# Shaping a minibinder against a DUF4177 domain-containing protein

The target was a DUF4177 domain-containing protein from Rhodobacterales, possibly a single domain of it.

Target sequence: MTTITYKVLPAPARARKIKGGGTAEDRFADTLSEVLNTQAQDGWEFLRAETLPSEERAGLTGTRNVFRTMLVFRRAIDISEDQATREALRLLEDRS

Starting binder, 90 residues: SLEKMKRRRAKKLLSLATQIRKKYERMNPSPAEIMEVINVFTLILRKIRKLGQPELFKQAFEEATMFIRKMLGKKAEEMIKELEEAVLAQ

Predicted starting complex, target first:
């Protein structure tokens, strides 16, 4: 049995400094590519970026919405082996 | 080899099926617990089938049917048919 799971990461807020870099735009693009390719090495497929509101503390007593750009990924995993063993062990560790 | 690894994995799952049957036969399980055990047998059987181990699949299926017959009596054969269908549906 194969199932789909999702992973969400915040988009990088700024470019990493790179020796010999190009424009700021080029360095930012390289930073995003690094994040995406790192996730792809573990089987995560990038779907899209989303900009979503997040309610956060503002000062000592207030709140406000902060919009954050998130990178959304998915991965197909074969859970049948993990699930069969996991559920069997759960039953064996349950009440006697 | 790859085939030896598949056989080893299937033997582990069969061992788990036997342990579950023996544990739950002694516990006087509730109807909900009986169904949980049957669902786990379904997962085990599907995985052993994917591993291509027909002798070990037959043995695991016998573990499941022994449990079902002991728990469900006259209704066991209907449940065994449903188990077969669920295993093959994957």
């Amino acid at each position: 049995m194969t199932t789909i799971t999702y992973k969400v990461l915040p988009a990088p807020a700024r470019a990493r400094k790179i020796k010999g870099g190009g424009t700021a735009e080029d360095r930012f693009a390289d930073t995003l590519s690094e994040v995406l390719n790192t996730q792809a090495q573990d089987g995560w497929e990038f779907l899209r970026a989303e900009t979503l509101p997040s309610e956060e503390r503002a000062g000592l007593t207030g709140t406000r919405n902060v919009f954050r750009t998130m990178l959304v990924f998915r991965r197909a995993i074969d859970i049948s082996e993990d699930q069969a063993t996991r559920e069997a062990l759960r039953l064996l560790e349950d009440r006697s | 080899s790859l085939e030896k690894m598949k056989r080893r994995r299937a033997k582990k799952l069969l061992s788990l099926a036997t342990q579950i049957r023996k544990k739950y036969e002694r516990m006087n399980p509730s109807p909900a617990e009986i169904m949980e055990v049957i669902n786990v047998f379904t997962l085990i059987l599907r995985k052993i089938r994917k591993l291509g181990q027909p002798e070990l699949f037959k043995q695991a299926f016998e573990e499941a049917t022994m449990f079902i017959r002991k728990m469900l009596g006259k209704k066991a054969e209907e449940m065994i048919k449903e188990l077969e269908e669920a295993v093959l549906a994957q």

Every structure and binding outcome here was predicted by computation, and none was measured.

## The target's helix and the edges of the site

Round 1 changed binder tyrosine 24 to tryptophan and threonine 42 to valine. Tyr24 had rested on target Leu91 and hydrogen-bonded to its backbone, while Thr42 had no lasting partner. With both mutations, predicted binding improved, and this design replaced the start as the reference, the best so far and the base for further mutations. Trp24 kept those contacts and reached target Asp94, and binder Val37 met Leu91. The broader ring may have helped, though neither mutation was tested alone.

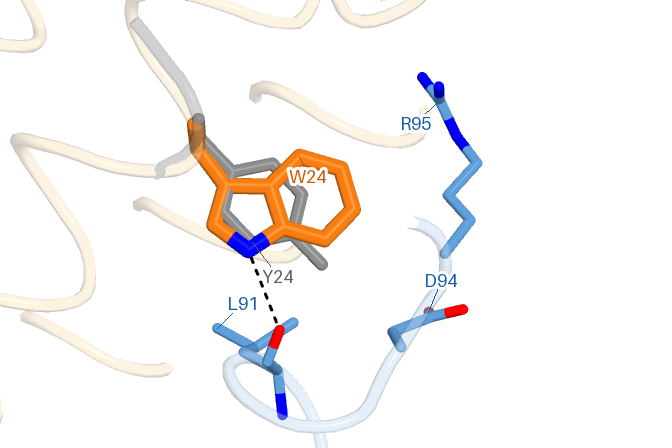
Tyrosine 24 (gray) to tryptophan (orange), with target Leu91, Asp94 and Arg95 in blue. Each close-up shows one of several predicted models, with close polar atoms joined by dashes; the text counts only contacts that most of the models share.

Round 2 changed leucine 2 to phenylalanine and valine 37 to alanine. Leu2 had grazed target Asp42, and Val37 had leaned on Leu91. If both were applied, binding was expected to go down. Phe2 lay against target Asp42 and Gly43, but Ala37 scarcely reached Leu91, and binder Lys23 and Trp24 lost their Asp94 contacts. Thinner packing around Leu91 may have been the cost.

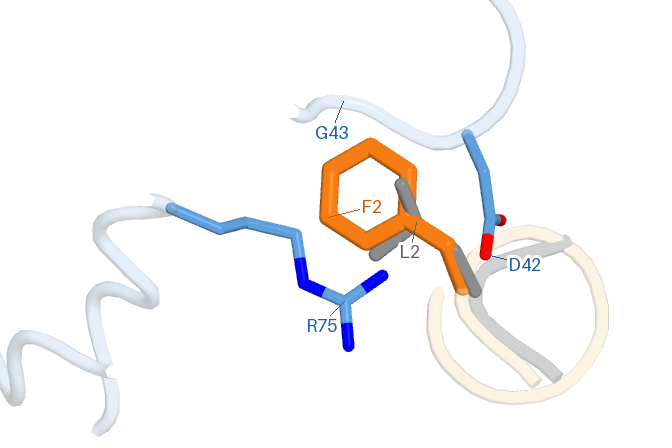
Leucine 2 to phenylalanine, with target Asp42, Gly43 and Arg75.

Round 3 changed isoleucine 20 to valine and lysine 23 to phenylalanine. Ile20 had covered target Ala88, Leu91 and Leu92, while Lys23 hydrogen-bonded to the backbone of Leu91, Leu92 and Asp94. The prediction for the pair: a far worse binder. No reliable complex emerged. Lysine can cap the exposed carbonyls at a helix end and phenylalanine cannot, although the shorter valine may also have contributed.

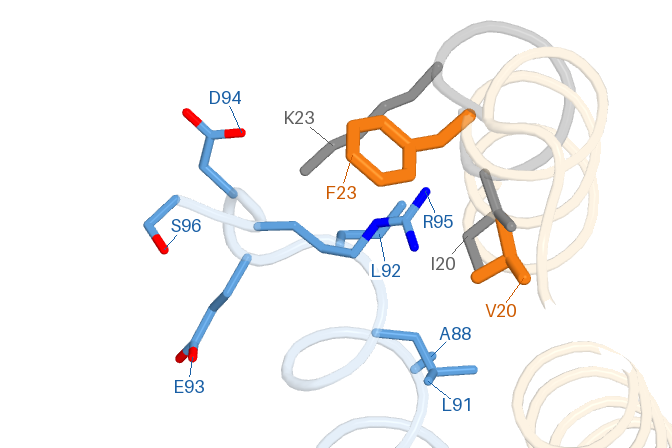
Isoleucine 20 to valine and lysine 23 to phenylalanine, with target Ala88 and Leu91 through Ser96.

Round 4 changed glutamate 33 to alanine, at a position that had formed a salt bridge with target Arg95. The variant was predicted to be much less able to bind. It could not be placed with confidence, suggesting that the charge had helped to secure the target's tail.

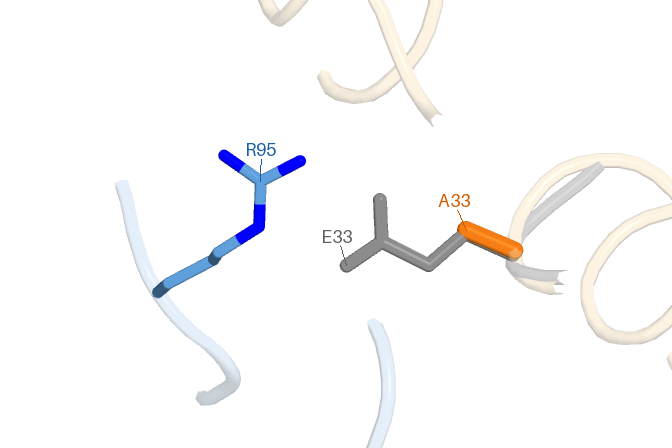
Glutamate 33 to alanine, laid onto the reference pose, with target Arg95.

Round 5 changed methionine 5, which had no regular target contact, to aspartate. With this mutation, computed binding held about steady, and the reference stayed. Asp5 found no partner either. A salt bridge from binder Arg9 to target Asp82 disappeared, apparently at little cost.

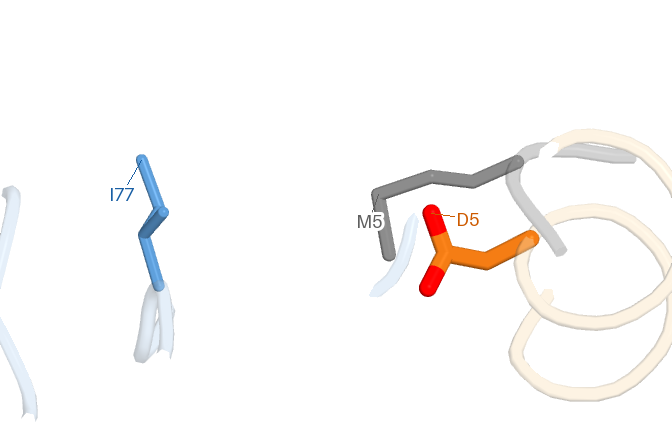
Methionine 5 to aspartate, with target Ile77.

Round 6 changed leucine 13, which had brushed target Ala84 and Thr85, to tyrosine. If this was applied, binding was expected to fall. Tyr13 only grazed Thr85, the binder shifted, and its Leu16 left Thr85. The ring was perhaps too bulky to sit between the helices.

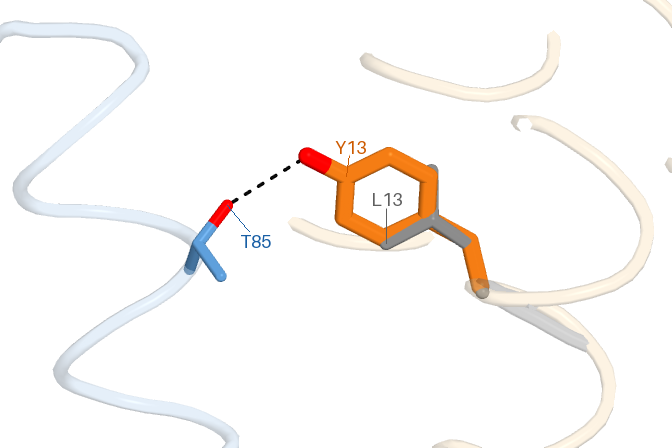
Leucine 13 to tyrosine, with target Thr85.

## Across the binder's helices

Round 7 changed arginine 46, without a steady partner on the second helix, to alanine. The prediction: a better binder, which became the reference. Ala46 settled against target Met1 and the pose shifted. Binder Pro31 now met target Leu52 and Ser54, and binder Asn28 hydrogen-bonded to Glu55, although some contacts around the target's helix were lost. Removing a long, charged side chain probably let the binder approach the target's strands.

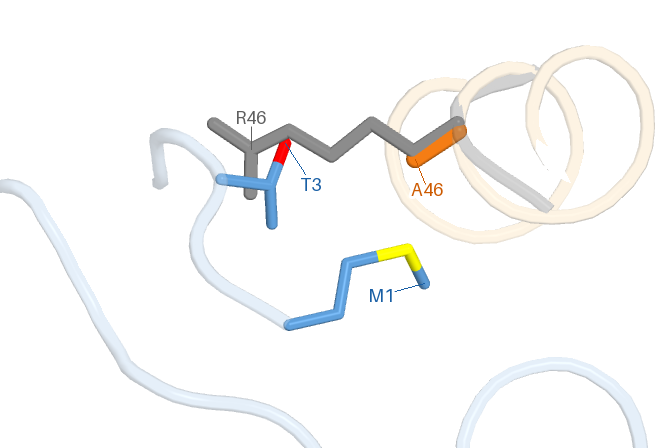
Arginine 46 to alanine, with target Met1 and Thr3.

Round 8 changed leucine 13 to arginine and glutamate 33 to tyrosine. Leu13 still skimmed target Ala84 and Thr85, while Glu33 had no stable contact in this reference. The variant was predicted to be far less able to bind. It gave no dependable pose. The sparse old contacts did not explain this, though changing either position alone had already lowered predicted binding.

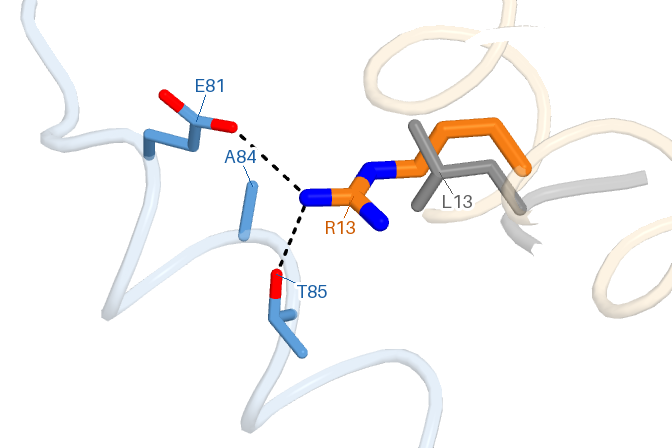
Leucine 13 to arginine, with target Glu81, Ala84 and Thr85.

Round 9 changed glutamate 78 to lysine and leucine 83 to methionine, both on the fourth helix. Glu78 had formed a salt bridge with target Arg48, and Leu83 had grazed Tyr6. With these mutations, modelled binding weakened. Neither new residue held the target, and the shifted binder lost the Asn28 and Pro31 contacts from round 7. Reversing the charge facing Arg48 was a plausible cause.

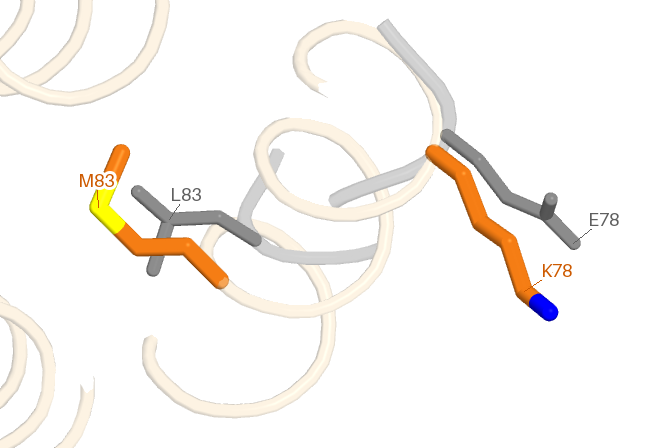
Glutamate 78 to lysine and leucine 83 to methionine, with no target residue near enough to draw.

Round 10 changed glutamate 77, which had no consistent target contact, to proline. If this was applied, binding was expected to drop. Pro77 also lacked a partner, but the pose moved and the same Asn28 and Pro31 contacts vanished. Proline cannot donate a backbone hydrogen bond, so it may have distorted the fourth helix.

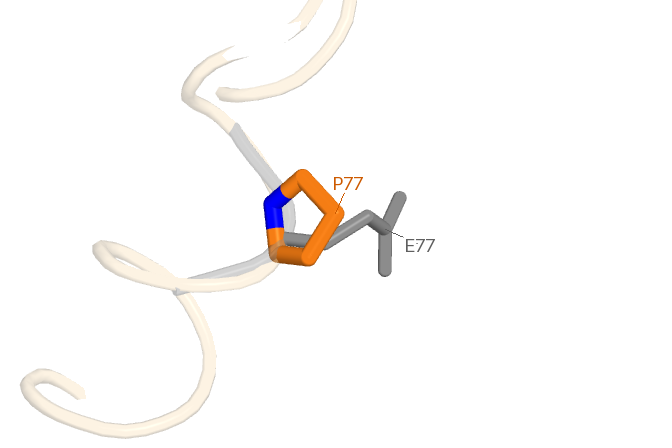
Glutamate 77 to proline, with no target residue close enough to show.

Round 11 changed valine 37 to isoleucine and glutamate 82 to glycine. Val37 had touched target Leu91, and Glu82 had paired with Arg48. The computed result: a worse binder. Ile37 kept Leu91, but the salt bridge was gone, the pose shifted, and binder Trp24 no longer lay against Leu91. Glycine may have cost both charge pairing and helix stability, though its effect was not isolated.

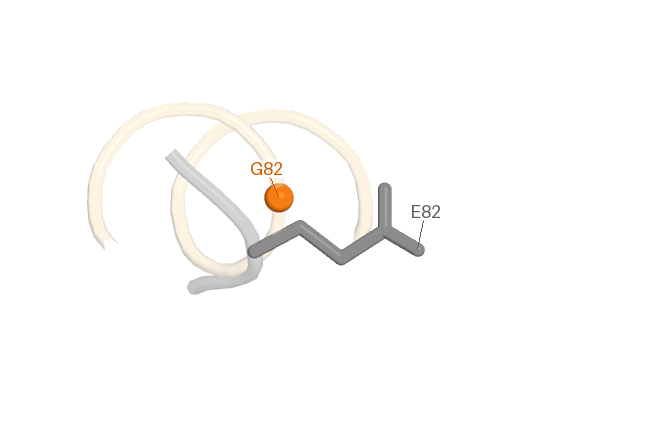
Glutamate 82 to glycine, with no target residue in drawing range.

Round 12 changed leucine 13 to arginine and asparagine 39 to glutamate. Leu13 had lightly touched target Ala84 and Thr85, while Asn39 hydrogen-bonded to Thr5 and the Tyr6 backbone. The variant was predicted to be much less able to bind. It docked differently, with Arg13 grazing target Leu91, Leu92 and Ser96, and Glu39 unpartnered. Glutamate lacks asparagine's hydrogen-bond donor, but either mutation could have been responsible.

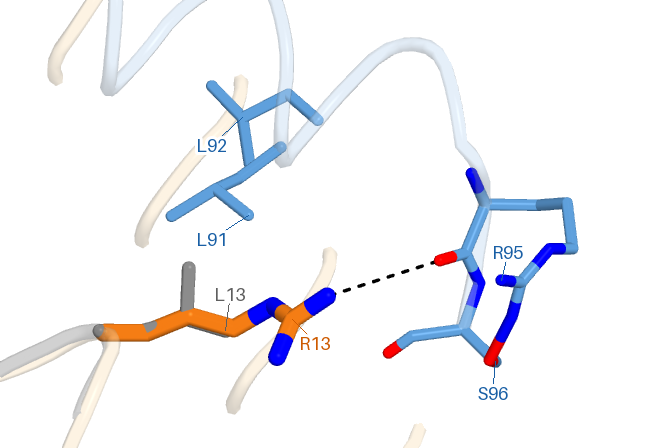
Leucine 13 to arginine, with target Leu91, Leu92, Arg95 and Ser96.

## Where the second helix meets the strands

Round 13 changed alanine 46, which sat against target Met1, to glutamate. With this mutation, predicted binding weakened. Glu46 only skimmed Met1 and Thr3, although binder Lys23 and Trp24 gained contacts with the target's tail. Since arginine and glutamate both trailed alanine, the position seemed to prefer something small and uncharged.

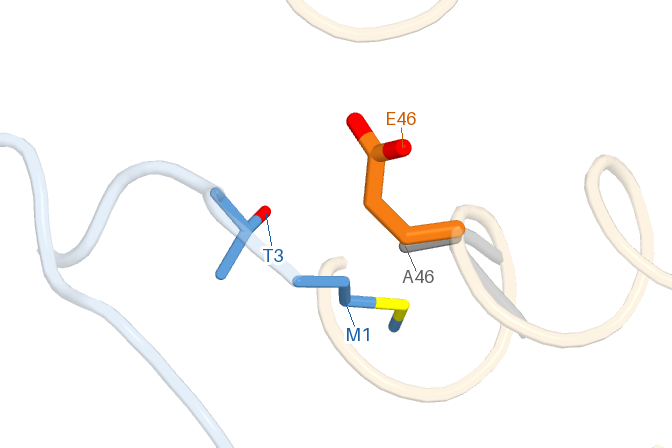
Alanine 46 to glutamate, with target Met1 and Thr3.

Round 14 changed arginine 9 to glutamine and leucine 43 to phenylalanine. Arg9 by then had no steady partner, while Leu43 touched target Ile79, Ala84 and Glu87. If both were applied, binding was expected to go up, and the pair entered the reference. Gln9 stayed free, whereas Phe43 kept leucine's contacts and added target Thr3 and Ile77. The ring plausibly filled space between the target's strands and helix, though a contribution from Gln9 could not be excluded.

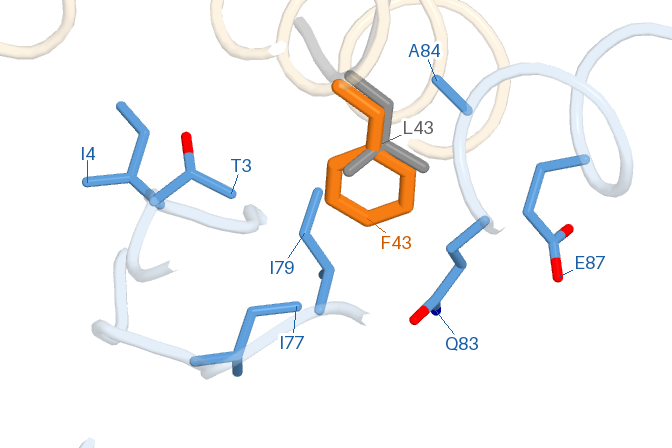
Leucine 43 to phenylalanine, with target residues including Thr3, Ile77, Ile79, Ala84 and Glu87.

Round 15 changed asparagine 39 to tryptophan and glutamine 90 to serine. Asn39 had hydrogen-bonded to target Thr5 and Tyr6, and Gln90 had brushed Thr2 and Thr3. The prediction: a far worse binder. Neither replacement engaged the target, and in the shifted pose binder Pro31 left target Leu52, Ser54 and Met70. Together with round 12, this suggested that the strand suited a small amide, although both rounds carried a second mutation.

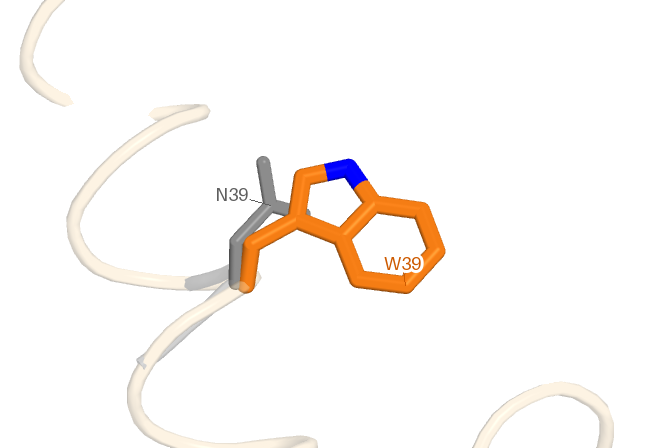
Asparagine 39 to tryptophan, with no target residue near enough to draw.

Round 16 changed valine 42, by now resting on target Ile4, to leucine. The variant was predicted to be better able to bind and became the reference. Leu42 spanned Ile4 and Tyr6, probably thanks to its longer nonpolar side chain. Binder Met35, Phe43 and Lys50 gained contacts with target Lys7, Thr5 and Glu81 respectively, while binder Asn39 lost its hydrogen bond to Thr5.

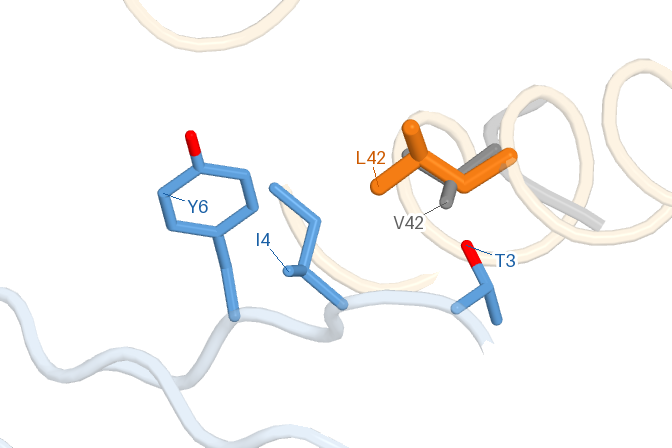
Valine 42 to leucine, with target Thr3, Ile4 and Tyr6.

## The two flanks of the interface

Round 17 changed lysine 23 to phenylalanine, this time alone. Lys23 had hydrogen-bonded to the backbone of target Leu91, Leu92 and Asp94. With this mutation, predicted binding weakened sharply. No trustworthy pose remained, so the collapse seen in round 3 did not require Val20. Losing the cap on the target's helix was the likely reason.

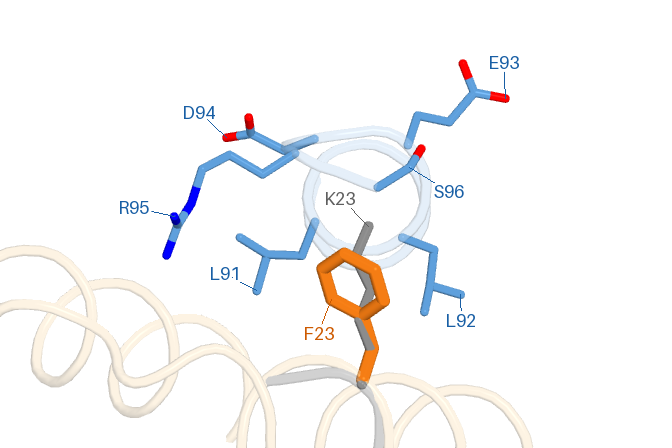
Lysine 23 to phenylalanine, laid onto the reference pose, with target Leu91 through Ser96.

Round 18 changed lysine 75 to tyrosine and leucine 83 to aspartate. Lys75 had lain along target Glu50 and hydrogen-bonded to the Thr51 backbone, while Leu83 rested on Tyr6. If both were applied, binding was expected to fall steeply. The complex could not be modelled reliably. Losing the lysine's hydrogen bond, putting a charge against Tyr6, or both could have accounted for this.

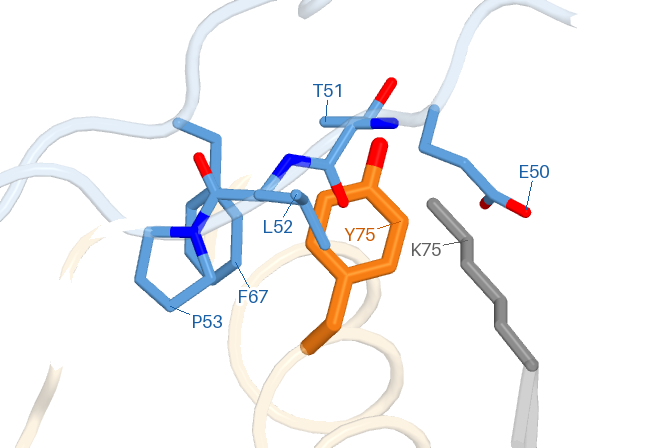
Lysine 75 to tyrosine, laid onto the reference pose, with target Glu50 through Pro53 and Phe67.

## The whole interface

The best design was the reference from round 16, predicted to bind far better than the start and modelled with a confident interface. It carried Gln9, Trp24, Leu42, Phe43 and Ala46.

Final sequence: SLEKMKRRQAKKLLSLATQIRKKWERMNPSPAEIMEVINVFLFILAKIRKLGQPELFKQAFEEATMFIRKMLGKKAEEMIKELEEAVLAQ

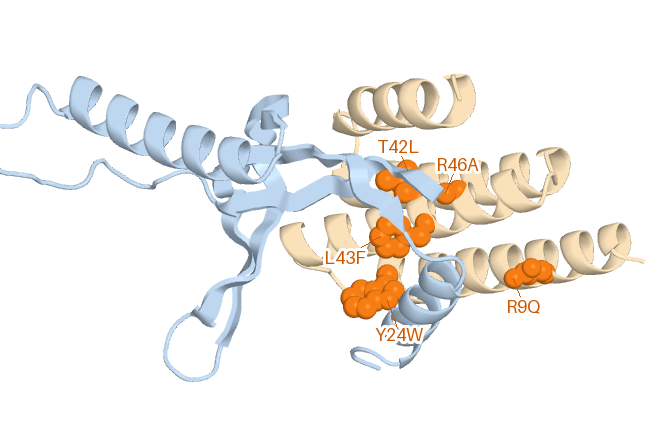
The final complex, with the target pale blue, the binder pale orange and the changed side chains as orange spheres.

The predictions favored a binder that held both the target's helix and its strands. At the helix, they favored nonpolar binder residues Ile20, Trp24, Val37 and Val40 around target Leu91, with Lys23 bonding to the backbone at the helix end and Glu33 available to target Arg95. At the strands, they favored a small amide at binder position 39, leucine at 42, an aromatic ring at 43 and a small, uncharged residue at 46, with Pro31 seated against target Leu52 and Ser54. On the fourth helix, they favored acids at 78 and 82 facing target Arg48, lysine at 75, and leucine at 83 against target Tyr6.

Single mutations supported the preferences at 23, 33, 42 and 46, while the others rested on paired mutations or modelled contacts. The predictions argued against replacing Lys23, Glu33 or Asn39, enlarging position 13, putting a long charged residue at 46, or placing proline, and perhaps glycine, in the fourth helix.